User: The target is a Streptomyces ABM domain-containing protein: MTSGFALVARFELRDEAGADAFDALVEQMLADVKVHEPGALAYIVHTVPDEPLTRIFYELYEDQAAFDRHQEQPHAQYFLTESEQHTCSLHVTFLRPDAGKTRW
The starting design is a 78-residue minibinder: SEEELEEIKRALAAVAFVANRLRARFREEGDEEMLALVEPLLDAVREALHAAYNGEDDLPEKLEELEEAAEEVIRRIQ

Folding the sequences together gives this model.
Amino acid sequence: MTSGFALVARFELRDEAGADAFDALVEQMLADVKVHEPGALAYIVHTVPDEPLTRIFYELYEDQAAFDRHQEQPHAQYFLTESEQHTCSLHVTFLRPDAGKTRW
Amino acid sequence: SEEELEEIKRALAAVAFVANRLRARFREEGDEEMLALVEPLLDAVREALHAAYNGEDDLPEKLEELEEAAEEVIRRIQ
Repeated sequence: MTSGFALVARFELRDEAGADAFDALVEQMLADVKVHEPGALAYIVHTVPDEPLTRIFYELYEDQAAFDRHQEQPHAQYFLTESEQHTCSLHVTFLRPDAGKTRW
Repeated sequence: SEEELEEIKRALAAVAFVANRLRARFREEGDEEMLALVEPLLDAVREALHAAYNGEDDLPEKLEELEEAAEEVIRRIQ
């Protein structure tokens, strides 16, 4: 079916001011992902109802090499290094796409 | 120049990537002495990335500080 690589990243943020700063960094990083990473097939950041300090990232890459290239991008490393001060914890679950529907 | 700045950002991202993996490894190993060297490296690369992305005049100083921190880590790993 697909050889894609995916992950879910769950960020717990320190406080509301930190979450606002985190969201601004996300907006900046997403602009660069859209321009520079055609191999990132989906990059969706979620808020969670009733959990104002939680953000969940769903990321889908066309293959492992696309994911590796994302990790090496300046915008990805800038996001991670700048956002760390606002983050209490980060948990990543790697996924292998199996079946699904997208609106591509 | 704009090309030089983009090259600098790529180099900084490479350093950040390696430094983060080193921190994860030393945390798992419980190597507090190496963590004491890697944390300043991560601080230095964060400050350099910040300066590069925000066009700050002190980027050359931040790059110099980063180089010194990286050399210390490299020296201790070997």
Where do they meet?

Expert: Binder helices 1 and 2 lie against a mostly helical stretch of the target, from Gln71 to Glu84. There, Pro74, Gln77, Tyr78 and Thr81 offer packing surfaces, while Glu82 and Glu84 offer negative charges. All structures and binding changes here are computed, not measured.

User: The first trial is N54K. Does this replacement tend to improve or spoil binding?

Expert: It seems to do neither in the prediction, so the starting design remains the current lead. Asn54, on binder helix 2, hydrogen-bonds to target Tyr78, whereas lysine only grazes it. That bond appears dispensable here.

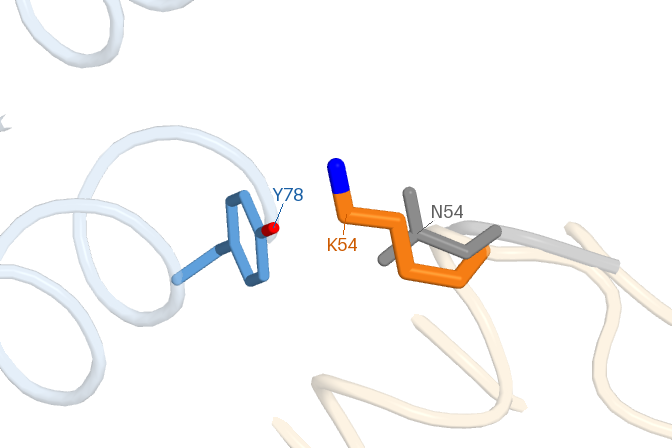
N54K beside target Tyr78, with the old side chain gray, the new one orange and the target blue. Only one of the repeated predictions is pictured each time, with dashes for its possible hydrogen bonds; only those that persist from model to model count as bonds in the text.

User: Briefly, R23N and binding?

Expert: It is predicted to impair it. Arg23, on binder helix 1, forms a salt bridge with target Glu84. Asparagine makes no lasting contact, probably because it is shorter and uncharged. Arginine stays.

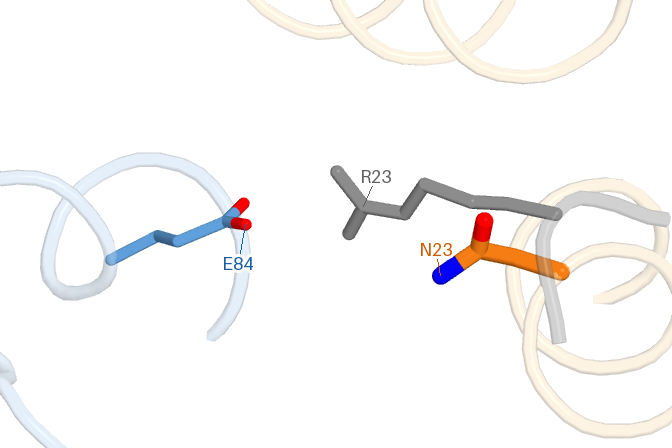
R23N beside target Glu84.

User: Imagine the current lead with A16L, F17Y, L35V and L49F. How does its affinity compare?

Expert: Predicted affinity is much lower, so the set is dropped. In the lead, binder Ala16 touches target Gln77, Phe17 touches target Gln71, and Leu49 lies against target Gln77, Tyr78 and Thr81; Leu35 has no stable target contact. The variant cannot be placed reliably. Three enlarged side chains may crowd the interface, but none can be singled out.

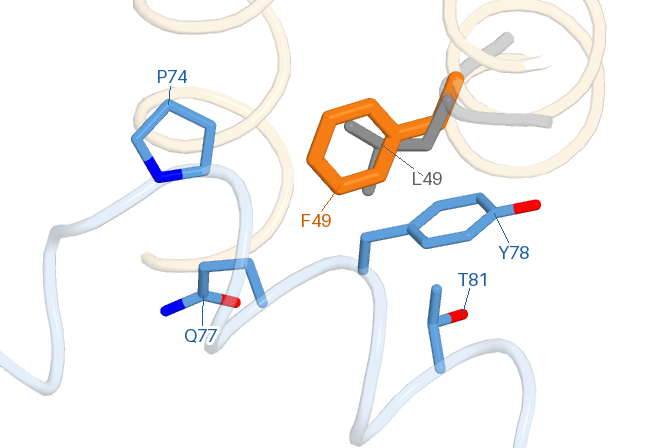
L49F with target Pro74, Gln77, Tyr78 and Thr81.

User: Is binding diminished in the R10W variant?

Expert: No, predicted binding is greatly enhanced, and this becomes the current lead. Arg10, on binder helix 1, rests against target Pro74; tryptophan covers both Pro74 and Gln73. Its broad aromatic face probably suits the proline ring better than a flexible, charged chain does.

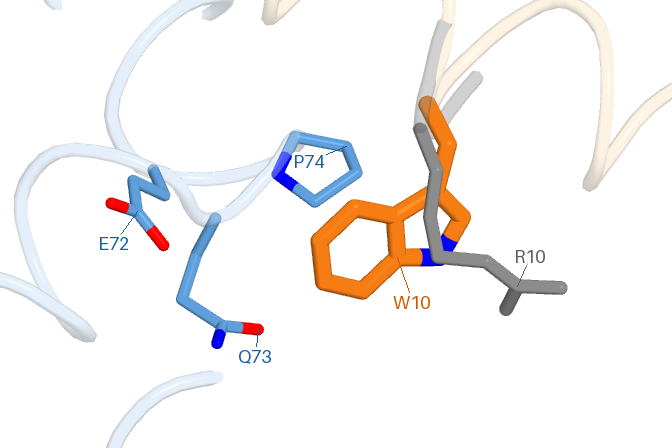
R10W with target Glu72, Gln73 and Pro74.

User: Does L49M tend to help or hurt binding?

Expert: It is predicted to hurt, and the lead is unchanged. Leu49, on binder helix 2, contacts target Tyr78 and Thr81 in this lead, and methionine adds Gln77. However, binder Lys9 and Tyr53 lose their packing against target Pro74, and Asn54 loses its hydrogen bond, suggesting that the surrounding fit shifts.

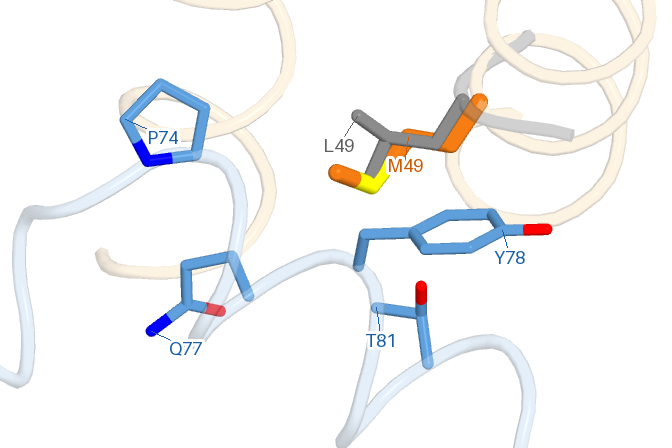
L49M with target Pro74, Gln77, Tyr78 and Thr81.

User: In brief, what do N20F, L49M and I77V together do to binding?

Expert: They improve predicted binding, and all three enter the current lead. Binder Asn20 only brushes target Gln77, whereas Phe20 packs against target Leu80 and Thr81. Met49 again adds target Gln77, and the Asn54 bond again disappears. Binder position 77, on helix 3, has no stable target contact either way. Since L49M alone hurts, the gain appears to need the other replacements, most plausibly the hydrophobic packing of Phe20.

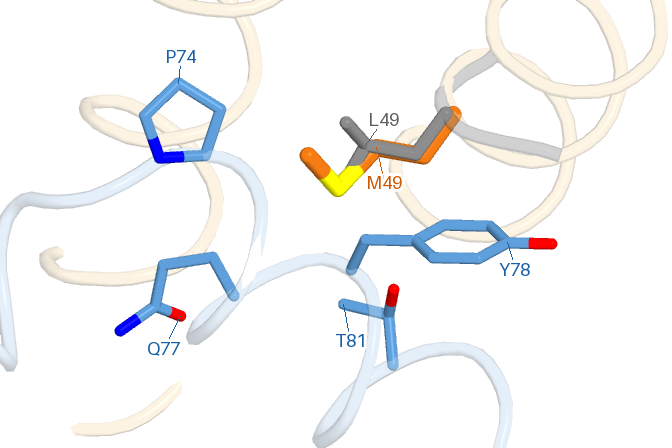
L49M in this combination, with target Pro74, Gln77, Tyr78 and Thr81.

User: Suppose the lead takes F17V, D43E, A69L and I74A. How does affinity compare?

Expert: Modelled affinity is higher, making this the current lead. Binder Phe17 touches target Gln71, while the smaller valine meets Gln77. The other three positions have no persistent target contact before or after. Binder Arg46 gains a salt bridge to target Glu82, and Asn54 regains its bond. The helices may seat better, though no single replacement can take the credit.

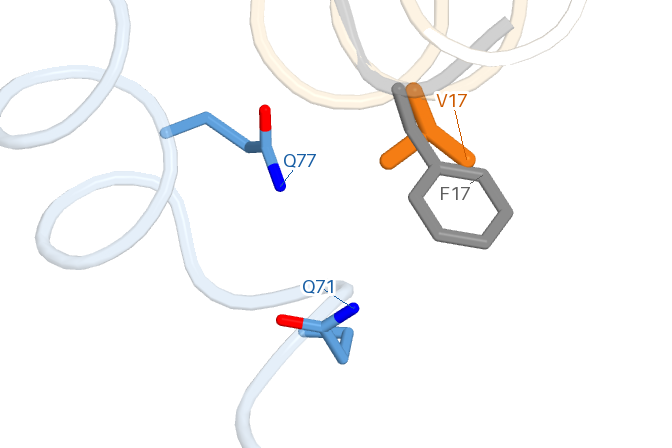
F17V with target Gln71 and Gln77.

User: Is binding diminished with M49T?

Expert: Yes, in the prediction, so methionine stays. Binder Met49 now spans target Pro74, Gln77 and Tyr78, but threonine reaches only Tyr78, probably underfilling the space. The binder also loses Lys9's packing, Arg46's salt bridge and Tyr53's hydrogen bond to the backbone of target His75.

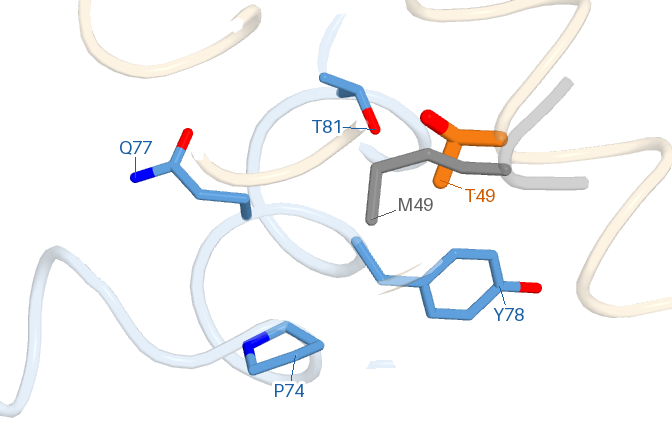
M49T with target Pro74, Gln77, Tyr78 and Thr81.

User: Do A13E, R23F and R46H tend to improve or spoil binding?

Expert: They spoil predicted binding badly and are discarded. In the lead, binder Ala13 sits against target Pro74 and Gln77, while Arg23 and Arg46 pair with target Glu84 and Glu82. No dependable bound arrangement emerges for the variant. Removing two positive charges and adding a negative one plausibly suits this acidic site poorly.

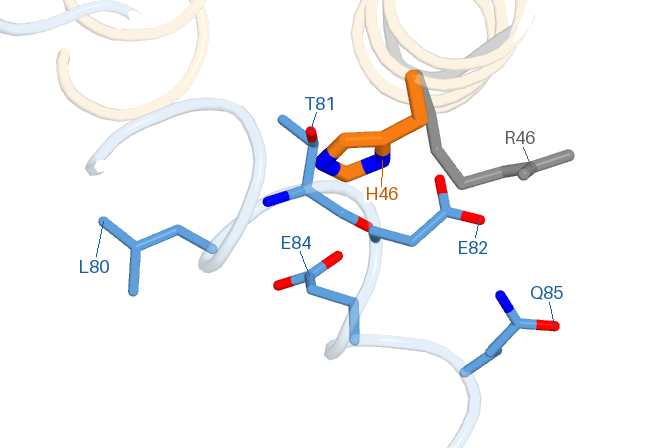
R46H overlaid on the lead's pose, near target Thr81, Glu82 and Glu84.

User: Briefly, A13F, A16Y and R23E?

Expert: They severely impair predicted binding, so the lead stands. Both binder alanines lie against target Gln77, where aromatic rings may not fit, and Glu23 could repel target Glu84, the arginine's partner. These are inferences, because the variant's placement is uncertain.

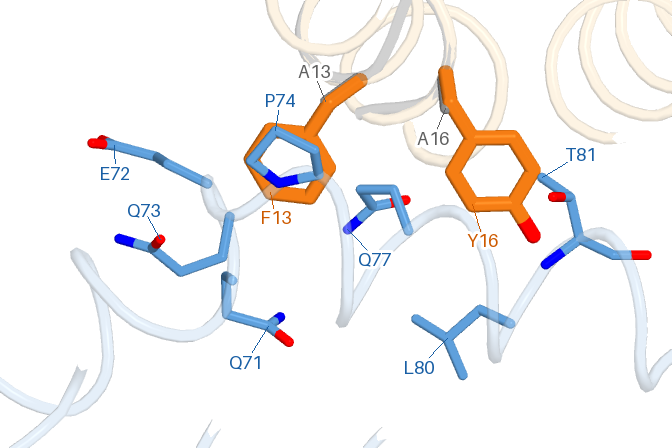
A13F and A16Y overlaid on the lead's pose, near target Pro74, Gln77 and Leu80.

User: Imagine Y53R as the only difference from the lead. What happens to affinity?

Expert: Expected affinity is far lower, so tyrosine stays. Tyr53, on binder helix 2, hydrogen-bonds to the backbone of target Pro74 and His75 and leans against Tyr78. Arginine yields no trustworthy complex, and probably cannot reproduce a rigid ring holding a hydroxyl in place.

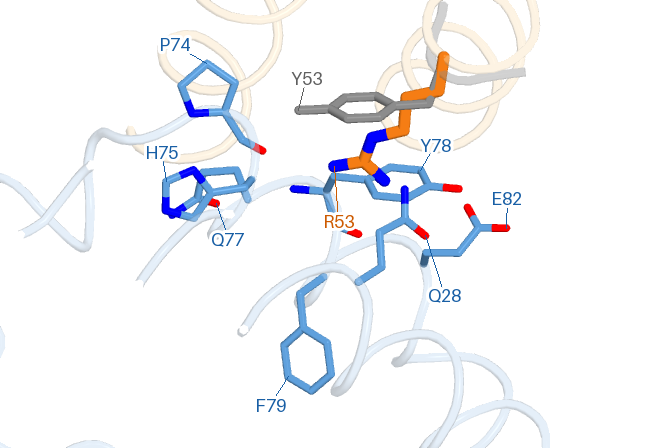
Y53R overlaid on the lead's pose, near target Pro74, His75 and Tyr78.

User: Is binding diminished with W10E, V17Y, F20Q and L42F?

Expert: Yes, predicted binding falls sharply, and none is kept. Glu10 only skims target Pro74, giving up the tryptophan's packing. Tyr17 trades target Gln77 for Gln71 and Glu72. Gln20 keeps target Leu80 and hydrogen-bonds to Gln77 but loses Thr81, while Phe42 newly reaches target Thr81 and Glu84. Binder Lys9's packing, Arg46's salt bridge and Tyr53's bond to target His75 disappear. The new contacts apparently cannot repay these losses.

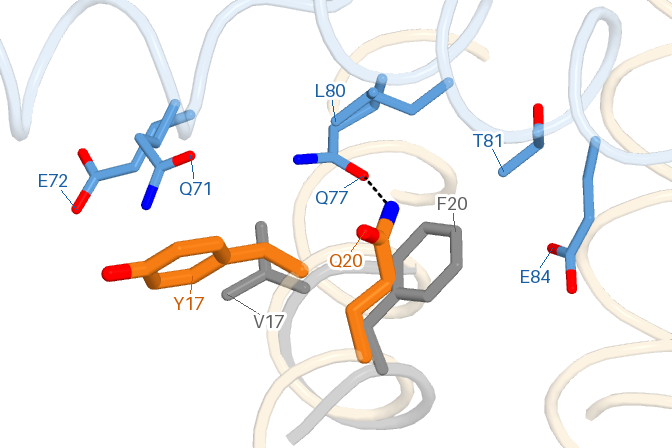
F20Q and V17Y with target Gln71, Glu72, Gln77 and Leu80.

User: Does Y53K tend to strengthen or weaken binding?

Expert: It greatly weakens predicted binding and is dropped. The variant has no reliable placement. Like arginine, lysine is flexible and charged, and presumably replaces neither the tyrosine's backbone bonds nor its ring contact with target Tyr78.

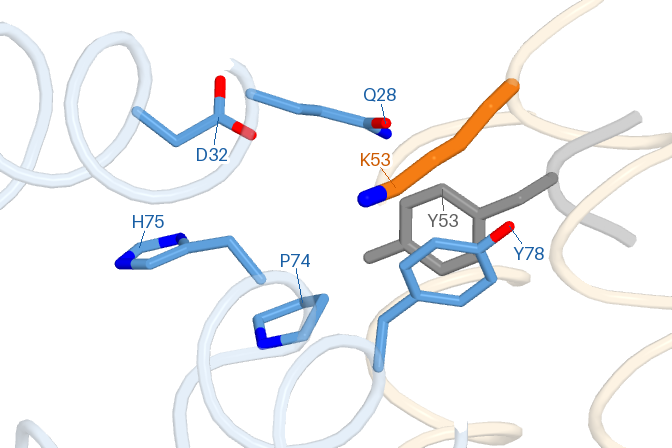
Y53K near target Pro74, His75 and Tyr78.

User: In short, W10L, A16S, R23Y and Y53I?

Expert: They strongly impair modelled binding, leaving the lead unchanged. The set removes the binder's Trp10 ring, Arg23 charge and Tyr53 hydroxyl, and makes position 16 polar beside target Gln77. Any of these could contribute, and the complex is too uncertain to show new contacts.

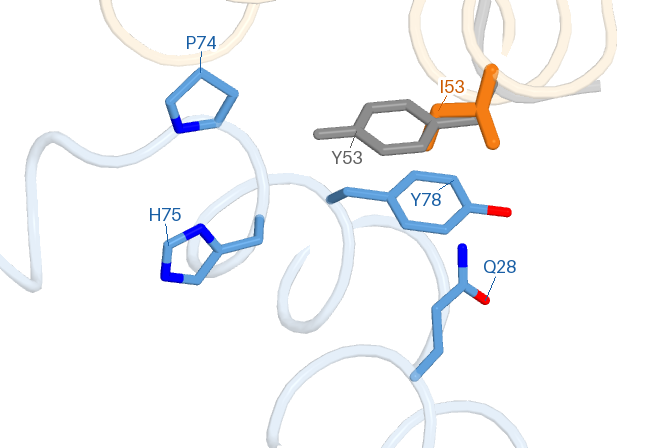
Y53I overlaid on the lead's pose, near target Pro74, His75 and Tyr78.

User: Picture the lead with W10R, F20R and A74I. How does affinity compare?

Expert: Computed affinity is much lower, so the lead holds. Binder Arg20 keeps the phenylalanine's contact with target Leu80, hydrogen-bonds to Gln77 and Thr81, and pairs with Glu84. Binder Met49 gains target Thr81, and binder position 74 still has no stable target contact. Yet Arg10 scarcely reaches target Pro74, and Lys9's packing, Asn54's bond and Tyr53's bond to target His75 are lost. Losing tryptophan probably matters, given the R10W trial, and added polar contacts need not compensate, since they compete with water.

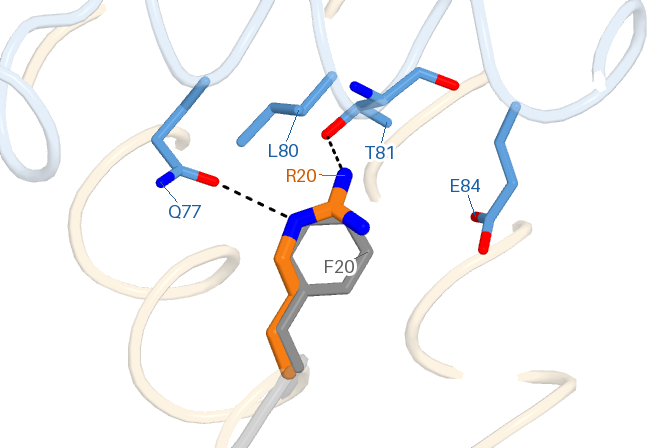
F20R with target Gln77, Leu80, Thr81 and Glu84.

User: Is binding diminished in the A13N variant?

Expert: Yes, greatly so in the prediction, and alanine stays. Ala13, on binder helix 1, nestles against target Pro74 and Gln77, while the asparagine variant finds no convincing fit. The space probably cannot take a larger, polar group.

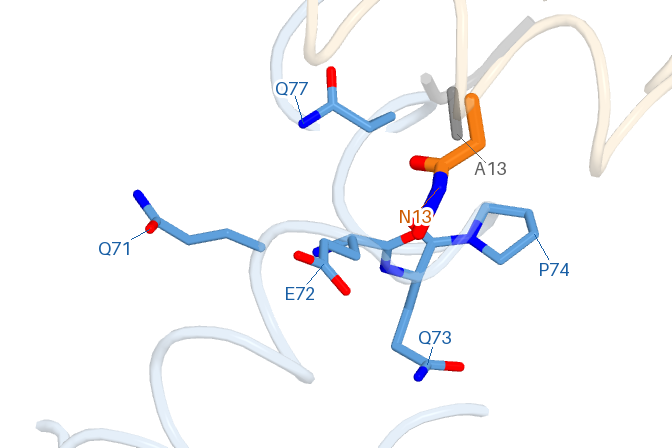
A13N near target Gln73, Pro74 and Gln77.

User: Which design is best overall?

Expert: It is the one carrying R10W, F17V, N20F, D43E, L49M, A69L, I74A and I77V. It has a confidently modelled interface and is predicted to bind far better than the start.
Its sequence is: SEEELEEIKWALAAVAVVAFRLRARFREEGDEEMLALVEPLLEAVREAMHAAYNGEDDLPEKLEELEELAEEVARRVQ

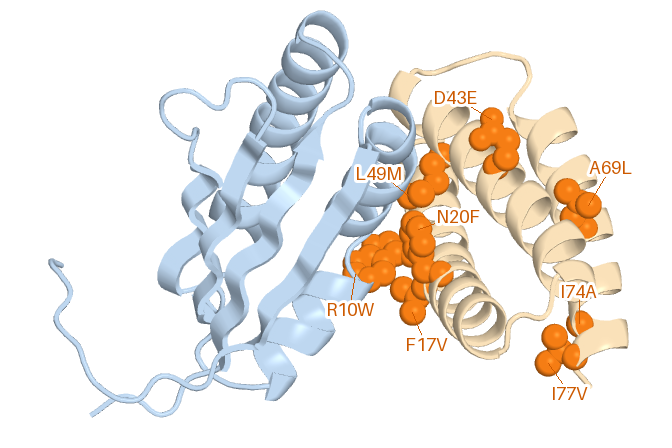
The final complex, with the target pale blue, the binder pale orange and side chains that differ from the start as orange spheres.

User: What does this target want from a binder?

Expert: Around target Pro74, the predictions favor tryptophan at binder position 10, a small alanine at 13, and tyrosine at 53 to bond with the backbone. They also favor Arg23 opposite target Glu84. Phe20 against target Leu80 and Thr81, Arg46 opposite target Glu82, and compact residues at 16 and 17 have support only from combined replacements. Binder position 49 does better with methionine than threonine, although leucine beats methionine in an earlier lead.

The predictions argue against enlarging Ala13, swapping Tyr53 for a flexible positive residue, removing the charge at 23, or trading the aromatic residues at 10 and 20 together for polar ones.